Substitutions in a minibinder against a GyrI-like protein

The target is a GyrI-like domain-containing protein from unclassified Acutalibacter.

Target sequence: MLTENAVIERVHLDTPIYMTGLSLVSSGLPPAFESLGLLWDRFHNNGSIPYTVDPPVEIGVSINNKDYLVGCQTFIQGQGSGLTSFTIPVGDYIKGSFSAGSFGELVDERLQTIWEDISRWAGEHGIVLSDSFSVEVYPQNTVDLERPEMYCLCPIKGTDL

Starting binder: MKTRSERYLDAAKKAFKRFLRENGLLTPELERAIDEDPNAASVRFFRTKGGLEEAFKYASKPAQLVIFMLLAQ

The two are predicted to dock like this:
């Protein structure tokens, strides 16, 4: 069913969200669209990351004009050889939540339109977005669920790295 | 079932075509070029249409980064 709308809302993050994973820039992968997914494949083959939250949550971070990070949420800041850590700061965000009838539909269709929906919603509400980064959050077992769901976060101006 | 790599490539093609279609810029020739090699097609397009890459960021954040990196080479 492709007619279900995203839920767009302003939220405040009271505590930071920590993630650890792999960096596209550090990976040595070429600048190519294929490398986005290859980075995820490498992450899934990386072995366990310490201090991951339970149940597991996967996170993608786009750092504007700098990097793309893929990994998992951890409950403390962490580092490891060949790993990159990122902290999603306390502050105000526009959250876009959505679901689909499959993981394929979630990524191929809904994820591809959410940024426009967030941008339009922010404009309609007189909210100025920060361009410094954006976040994709994949709750546990998104790939395996019959009706997977995920959400994205776009920082509001004033919530910066 | 597609791998995440295959999905991201397909998603990038769809996002680019959707962006072009919405702006009245998609032609059958350009659509075919994107389907054959979206990396090369995006470089050719954005190199000749400077300024539109900023608008593309609202279609796909990770794809916009890839285009930025490709153009910086």

All structures here are computed, as is every verdict on whether binding rises, falls or holds; nothing is measured.

1. Is the K14R+Y58R candidate better than, worse than or tied with the starting binder? Prediction: much worse. In binder helix 1, K14 forms a salt bridge with target E109, whereas arginine only grazes D108. In helix 4, Y58 rests on target S119 and makes a backbone hydrogen bond to E116, which its replacement merely brushes. Both new side chains are positive and near acids, yet neither forms a salt bridge. Either substitution could be responsible.

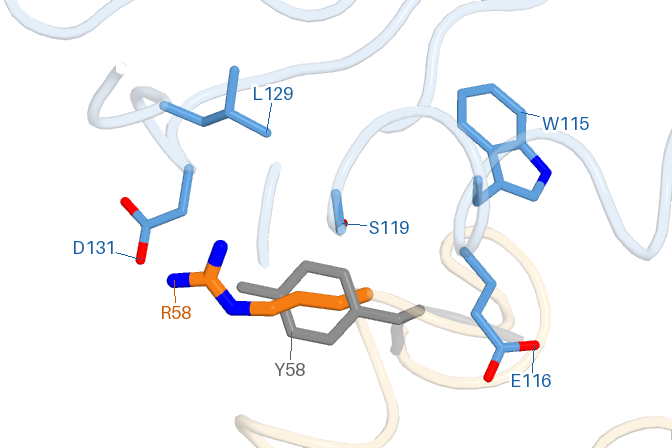
Y58R near target W115, E116 and S119, with the old side chain gray, the new one orange and target residues blue. In every panel, a dashed line is a polar contact in that particular model; a bond that most other predictions lack is treated as absent in the text.

2. Would you expect R7L, in helix 1, to help the binder engage the target? Prediction: yes, it should help. Arginine lies against target F103 and pairs with D108. Leucine gives up that salt bridge but covers F103, G104 and V107, while binder Y8 gains contact with V107 and loses its hydrogen bond to target Y68. Covering this nonpolar patch is probably worth more than the charge pair. The candidate becomes the running best.

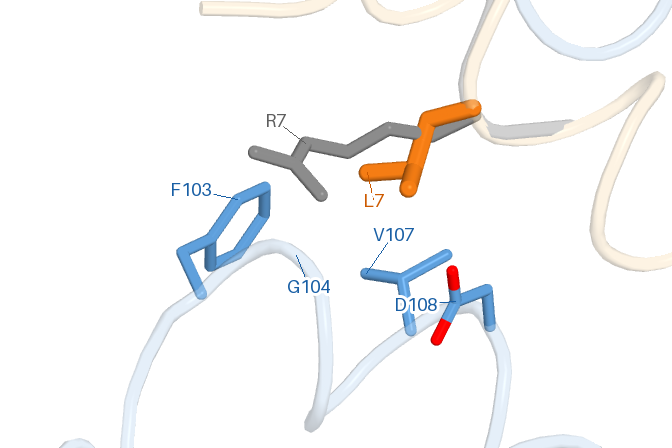
R7L beside target F103, G104, V107 and D108.

3. Is R4E+L70I likely to hurt the interaction? Prediction: yes, badly. R4, in binder helix 1, lies against target W40 and F103 and forms a salt bridge with E58. Glutamate keeps W40 and gains a hydrogen bond to H44, but loses the other partners and puts its negative charge beside D41. In helix 5, either side chain at position 70 touches target P31. The charge reversal is the likelier cause, although it is not tested alone.

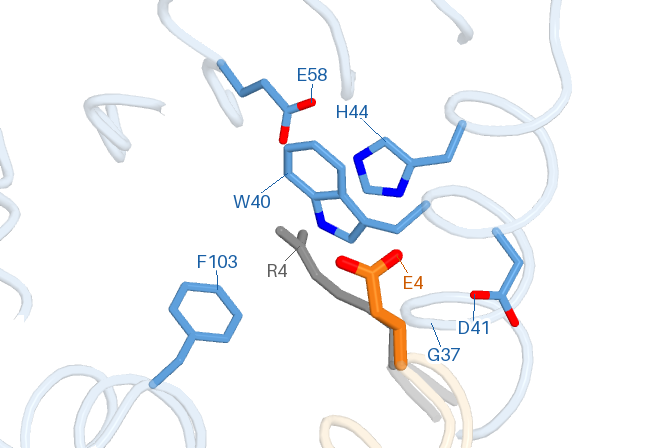
R4E among target W40, D41, H44, E58 and F103.

4. Does R18D+A63E+L70K retain, exceed or fall short of the binding of the running best? Prediction: it falls far short. In helix 1, position 18 goes from faint contact with target Q112, T113 and E116 to no steady contact. In helix 5, position 63 leaves target F33 for W115, and lysine at 70 only skims P31, N65 and K66. The binder shifts, losing the salt bridge from its K14 to target D108. Placing charges where nonpolar side chains meet F33 and P31 plausibly contributes.

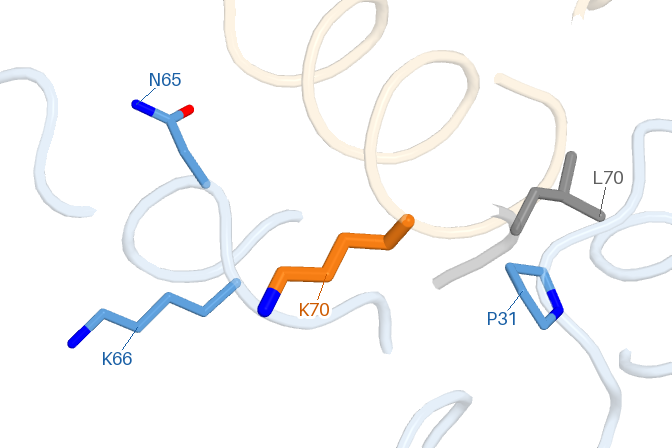
L70K near target P31, N65 and K66, with the old binder overlaid on the new pose.

5. Does A15Y+N39L+S42M strengthen binding? Prediction: no, it stays about the same. Tyrosine at 15, in helix 1, hardly reaches the target. In helix 3, leucine replaces the hydrogen bonds from N39 to target E34 and the F33 backbone with nonpolar contact on F33, still touching A32. Methionine at 42 meets F33, as serine does. Gains and losses may cancel, and the R7L binder remains the running best.

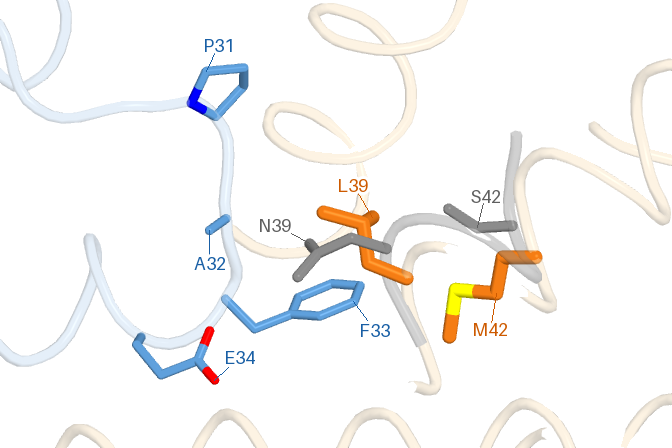
N39L and S42M beside target A32, F33 and E34.

6. How would you describe the impact of K61W+Q73F on binding? Prediction: strongly negative, most likely. K61, in binder helix 5, lies along target W115 and S134. Tryptophan keeps W115, reaches target Y68 and L111, and hydrogen-bonds to E136. At the binder's tail, phenylalanine sits more firmly on target P31. Despite these additions, the binder shifts and its P62 comes off target L36 and Y68. The new contacts at 61 may come at the expense of its neighbor's fit.

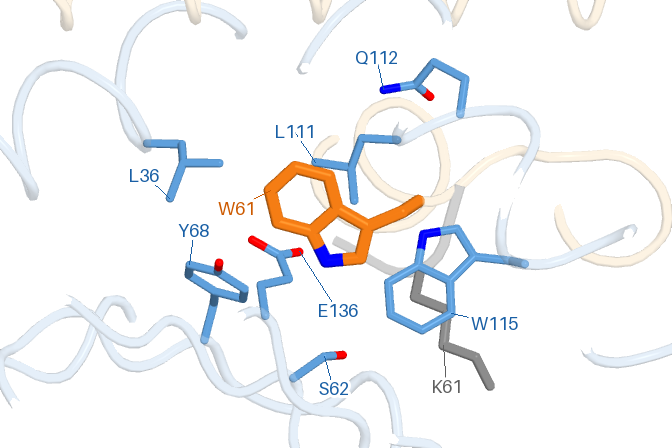
K61W among target Y68, L111, W115 and E136.

7. Is the P62I candidate better than, worse than or level with the running best? Prediction: far worse. Proline, early in helix 5, nestles against target L36 and Y68, while isoleucine makes only glancing contact with L36 and Q112. The binder moves, with its A63 leaving target F33 and its V66 leaving A32. Both side chains are nonpolar, so the site probably depends on proline's compact ring or the backbone shape it imposes.

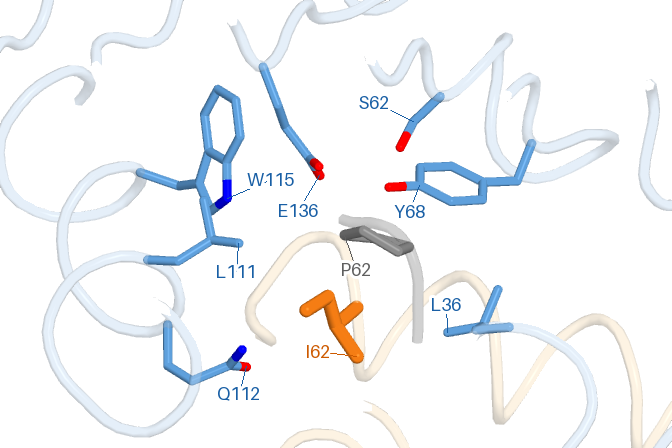
P62I near target L36, Y68 and Q112.

8. Would you expect N39A+Y58H to improve engagement? Prediction: no, it should hinder it severely. The candidate cannot be placed reliably on the target, so its contacts are unknown. Alanine in helix 3 cannot make the side-chain hydrogen bonds that N39 offers target F33 and E34, and histidine in helix 4 replaces the ring resting on target S119. Candidate 5 loses those hydrogen bonds with no predicted penalty, so their absence is an incomplete explanation.

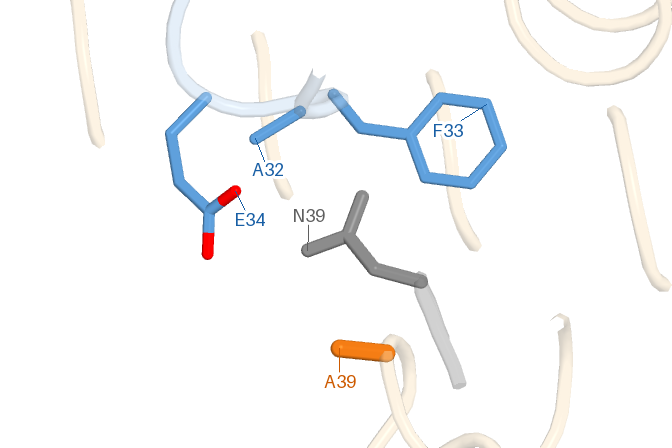
N39A near target A32, F33 and E34, with the variant overlaid on the earlier pose.

9. Is K61Q, in helix 5, likely to harm the interaction? Prediction: yes, greatly. Glutamine trades lysine's contacts with target W115 and S134 for contact with L111 and hydrogen bonds to Q112 and E136. Binder S60 loses its own hydrogen bond to Q112, and binder P62 again leaves target L36 and Y68. Both replacements at 61 bond to E136 and displace P62, which suggests that lysine's long, flexible, charged side chain lets this segment seat properly.

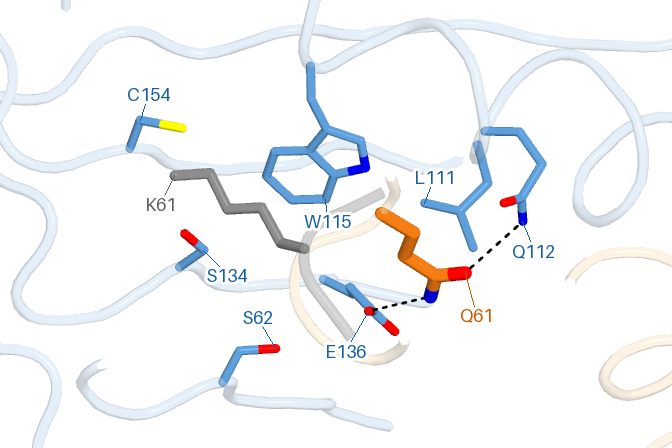
K61Q among target L111, Q112, W115, S134 and E136.

10. Does N39R+K57V+A63L match, exceed or fall short of the running best? Prediction: it falls short by a wide margin. No dependable binding arrangement emerges. Arginine puts a long, charged side chain where N39, in helix 3, fits against target A32, F33 and E34. Valine in helix 4 cannot keep the salt bridge from K57 to target D131, and leucine in helix 5 adds bulk beside target F33. This candidate alone cannot apportion the blame.

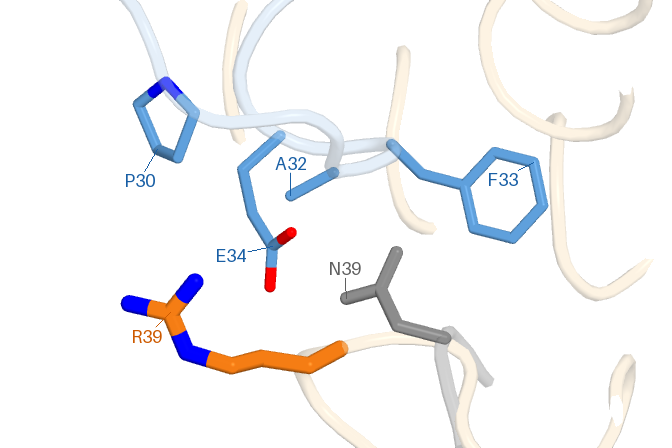
N39R near target A32, F33 and E34, with the variant overlaid on the earlier pose.

11. Does A63L by itself strengthen binding? Prediction: no, binding is about unchanged. Leucine in helix 5 rests on target F33 just as alanine does, and binder Y8 swaps a hydrogen bond to target Y138 for one to Y68. There seems to be room for a larger nonpolar side chain, but no reward. This points toward N39R, K57V or the combination as the trouble in candidate 10. The running best keeps alanine.

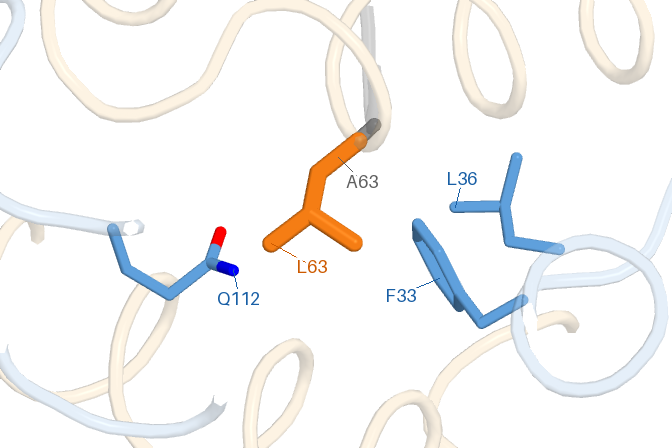
A63L beside target F33, L36 and Q112.

12. What impact does S42T+L70M have on binding? Prediction: positive, most likely. Threonine in helix 3 keeps serine's contact with target F33. In helix 5, methionine spans both target P31 and F33, where leucine reaches only P31. Its flexible, nonpolar chain may cover this surface better, though the two substitutions are not separated. The gain comes despite losing the salt bridge between binder R4 and target E58. Both substitutions join R7L in the running best.

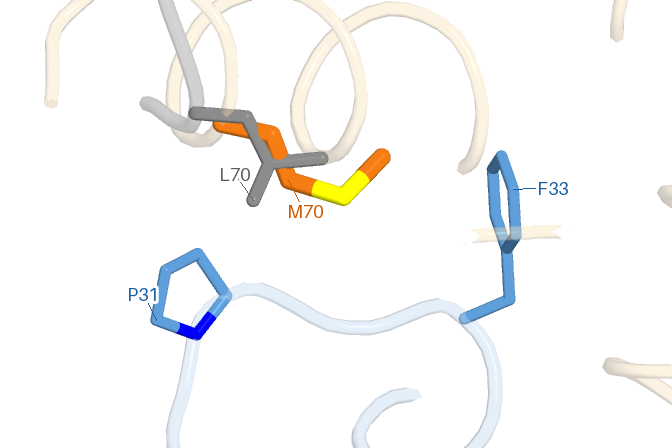
L70M beside target P31 and F33.

13. Is the F68Y candidate better, worse or a tie? Prediction: a tie. Either ring at this position in binder helix 5 lies against target N65. The added hydroxyl finds no hydrogen-bond partner on the target, which may be why it brings nothing. Phenylalanine stays.

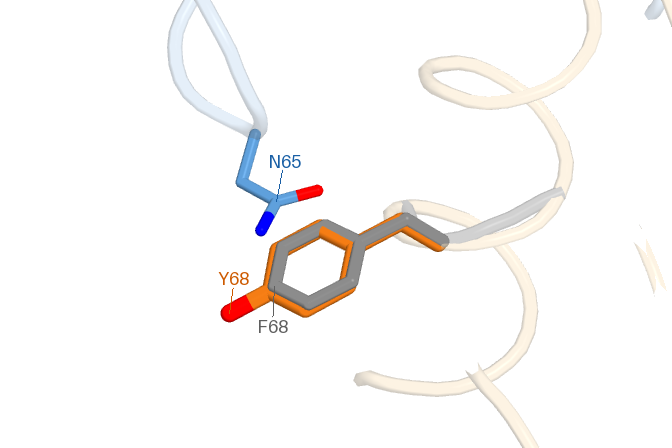
F68Y beside target N65.

14. Would you expect I67L, in helix 5, to help engagement? Prediction: no, it should hinder it. Isoleucine sits against target F33, but leucine scarcely reaches the ring, and binder N39 also loses its packing there. The two side chains are the same size, so the position of the branch probably matters for the fit. Isoleucine is kept.

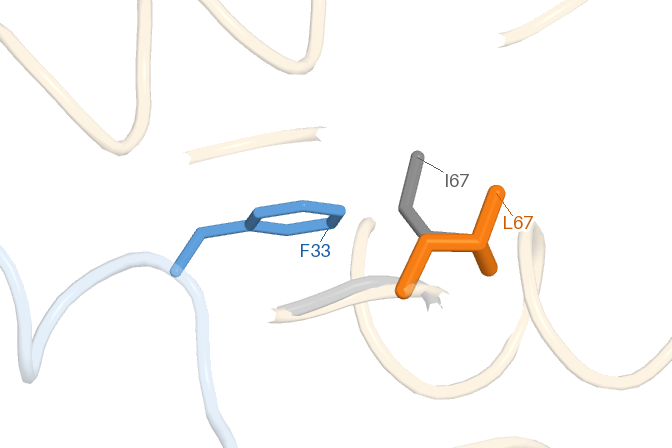
I67L beside target F33.

15. Is A11E+A59F+L65M likely to hurt the interaction? Prediction: no, it should actually help. Glutamate in helix 1 keeps alanine's contacts with target D108 and Q112 and adds a backbone hydrogen bond with Q112. Phenylalanine, in the loop before helix 5, only brushes target F33 and Q112. Methionine in helix 5 follows target N65, K66, D67 and Y68, as leucine does. Elsewhere, binder R18 gains a hydrogen bond to target Q112, and binder M69 reaches target L24. These small adjustments may add up, but no single substitution can be credited. All three enter the running best.

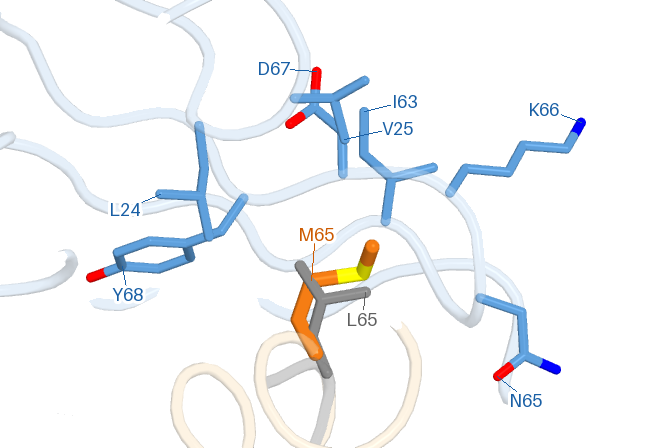
L65M along target N65, K66, D67 and Y68.

16. Does E11Q+P38S retain, exceed or fall short of the binding of the running best? Prediction: it retains it. Glutamine in helix 1 preserves the contact with target D108 and the backbone hydrogen bond with Q112, adding a bond to the V107 backbone. Position 38, in helix 3, has only slight contact with target F33 before and after. A negative charge at 11 therefore seems unnecessary. Neither substitution is carried forward.

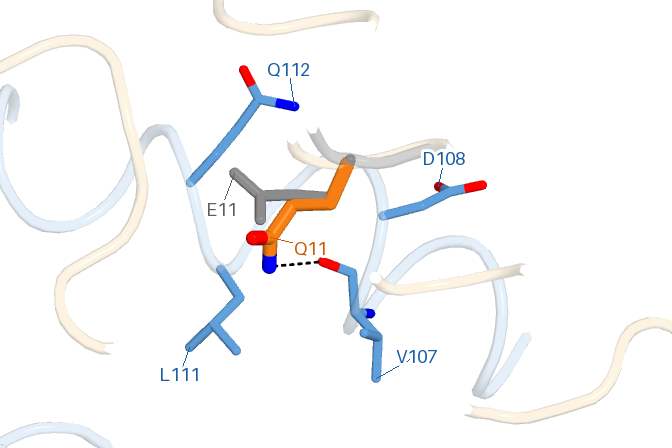
E11Q among target V107, D108, L111 and Q112.

The best design overall is candidate 15, carrying R7L+A11E+S42T+A59F+L65M+L70M. It is predicted to bind far better than the starting binder, with a confidently modelled interface.

Final binder: MKTRSELYLDEAKKAFKRFLRENGLLTPELERAIDEDPNAATVRFFRTKGGLEEAFKYFSKPAQMVIFMMLAQ

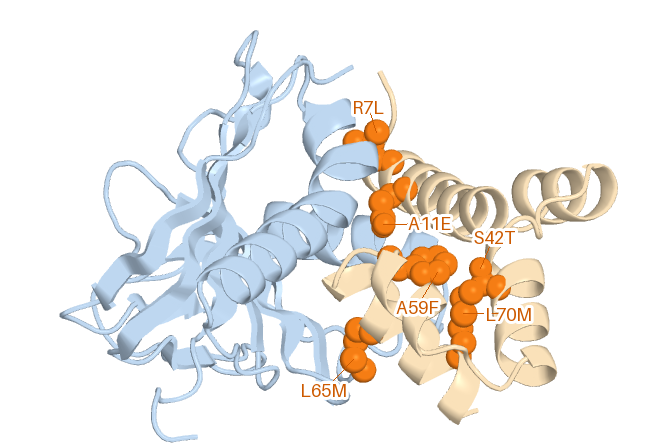
The final complex, with the target pale blue, the binder pale orange and side chains that differ from the start as orange spheres.

What does this target want from a binder? The predictions favor close-fitting nonpolar cover in two places. Target F103, G104 and V107 prefer leucine to arginine at binder position 7, with binder Y8 alongside on target L36, W40 and V107. Target P31, A32 and F33 are surrounded by binder A12, T42, A63, V66, I67 and M70. Here the predictions favor isoleucine over leucine at 67, accept alanine or leucine at 63, and support methionine at 70 together with threonine at 42.

They also favor keeping binder K61 against target W115 and binder P62 against target L36 and Y68, since a single substitution at either position brings a large predicted loss. Binder K14 and R18 suit the target's acidic D108, E109 and E116. Binder positions 11, 38 and 68 appear more forgiving.

On the weaker evidence of combined substitutions, the predictions argue against an acid at binder position 4 near target D41, charges at 63 or 70, alanine or arginine at 39, and replacing Y58. Above all, they favor preserving the fit of helix 5 over adding bulk or hydrogen bonds that unseat it.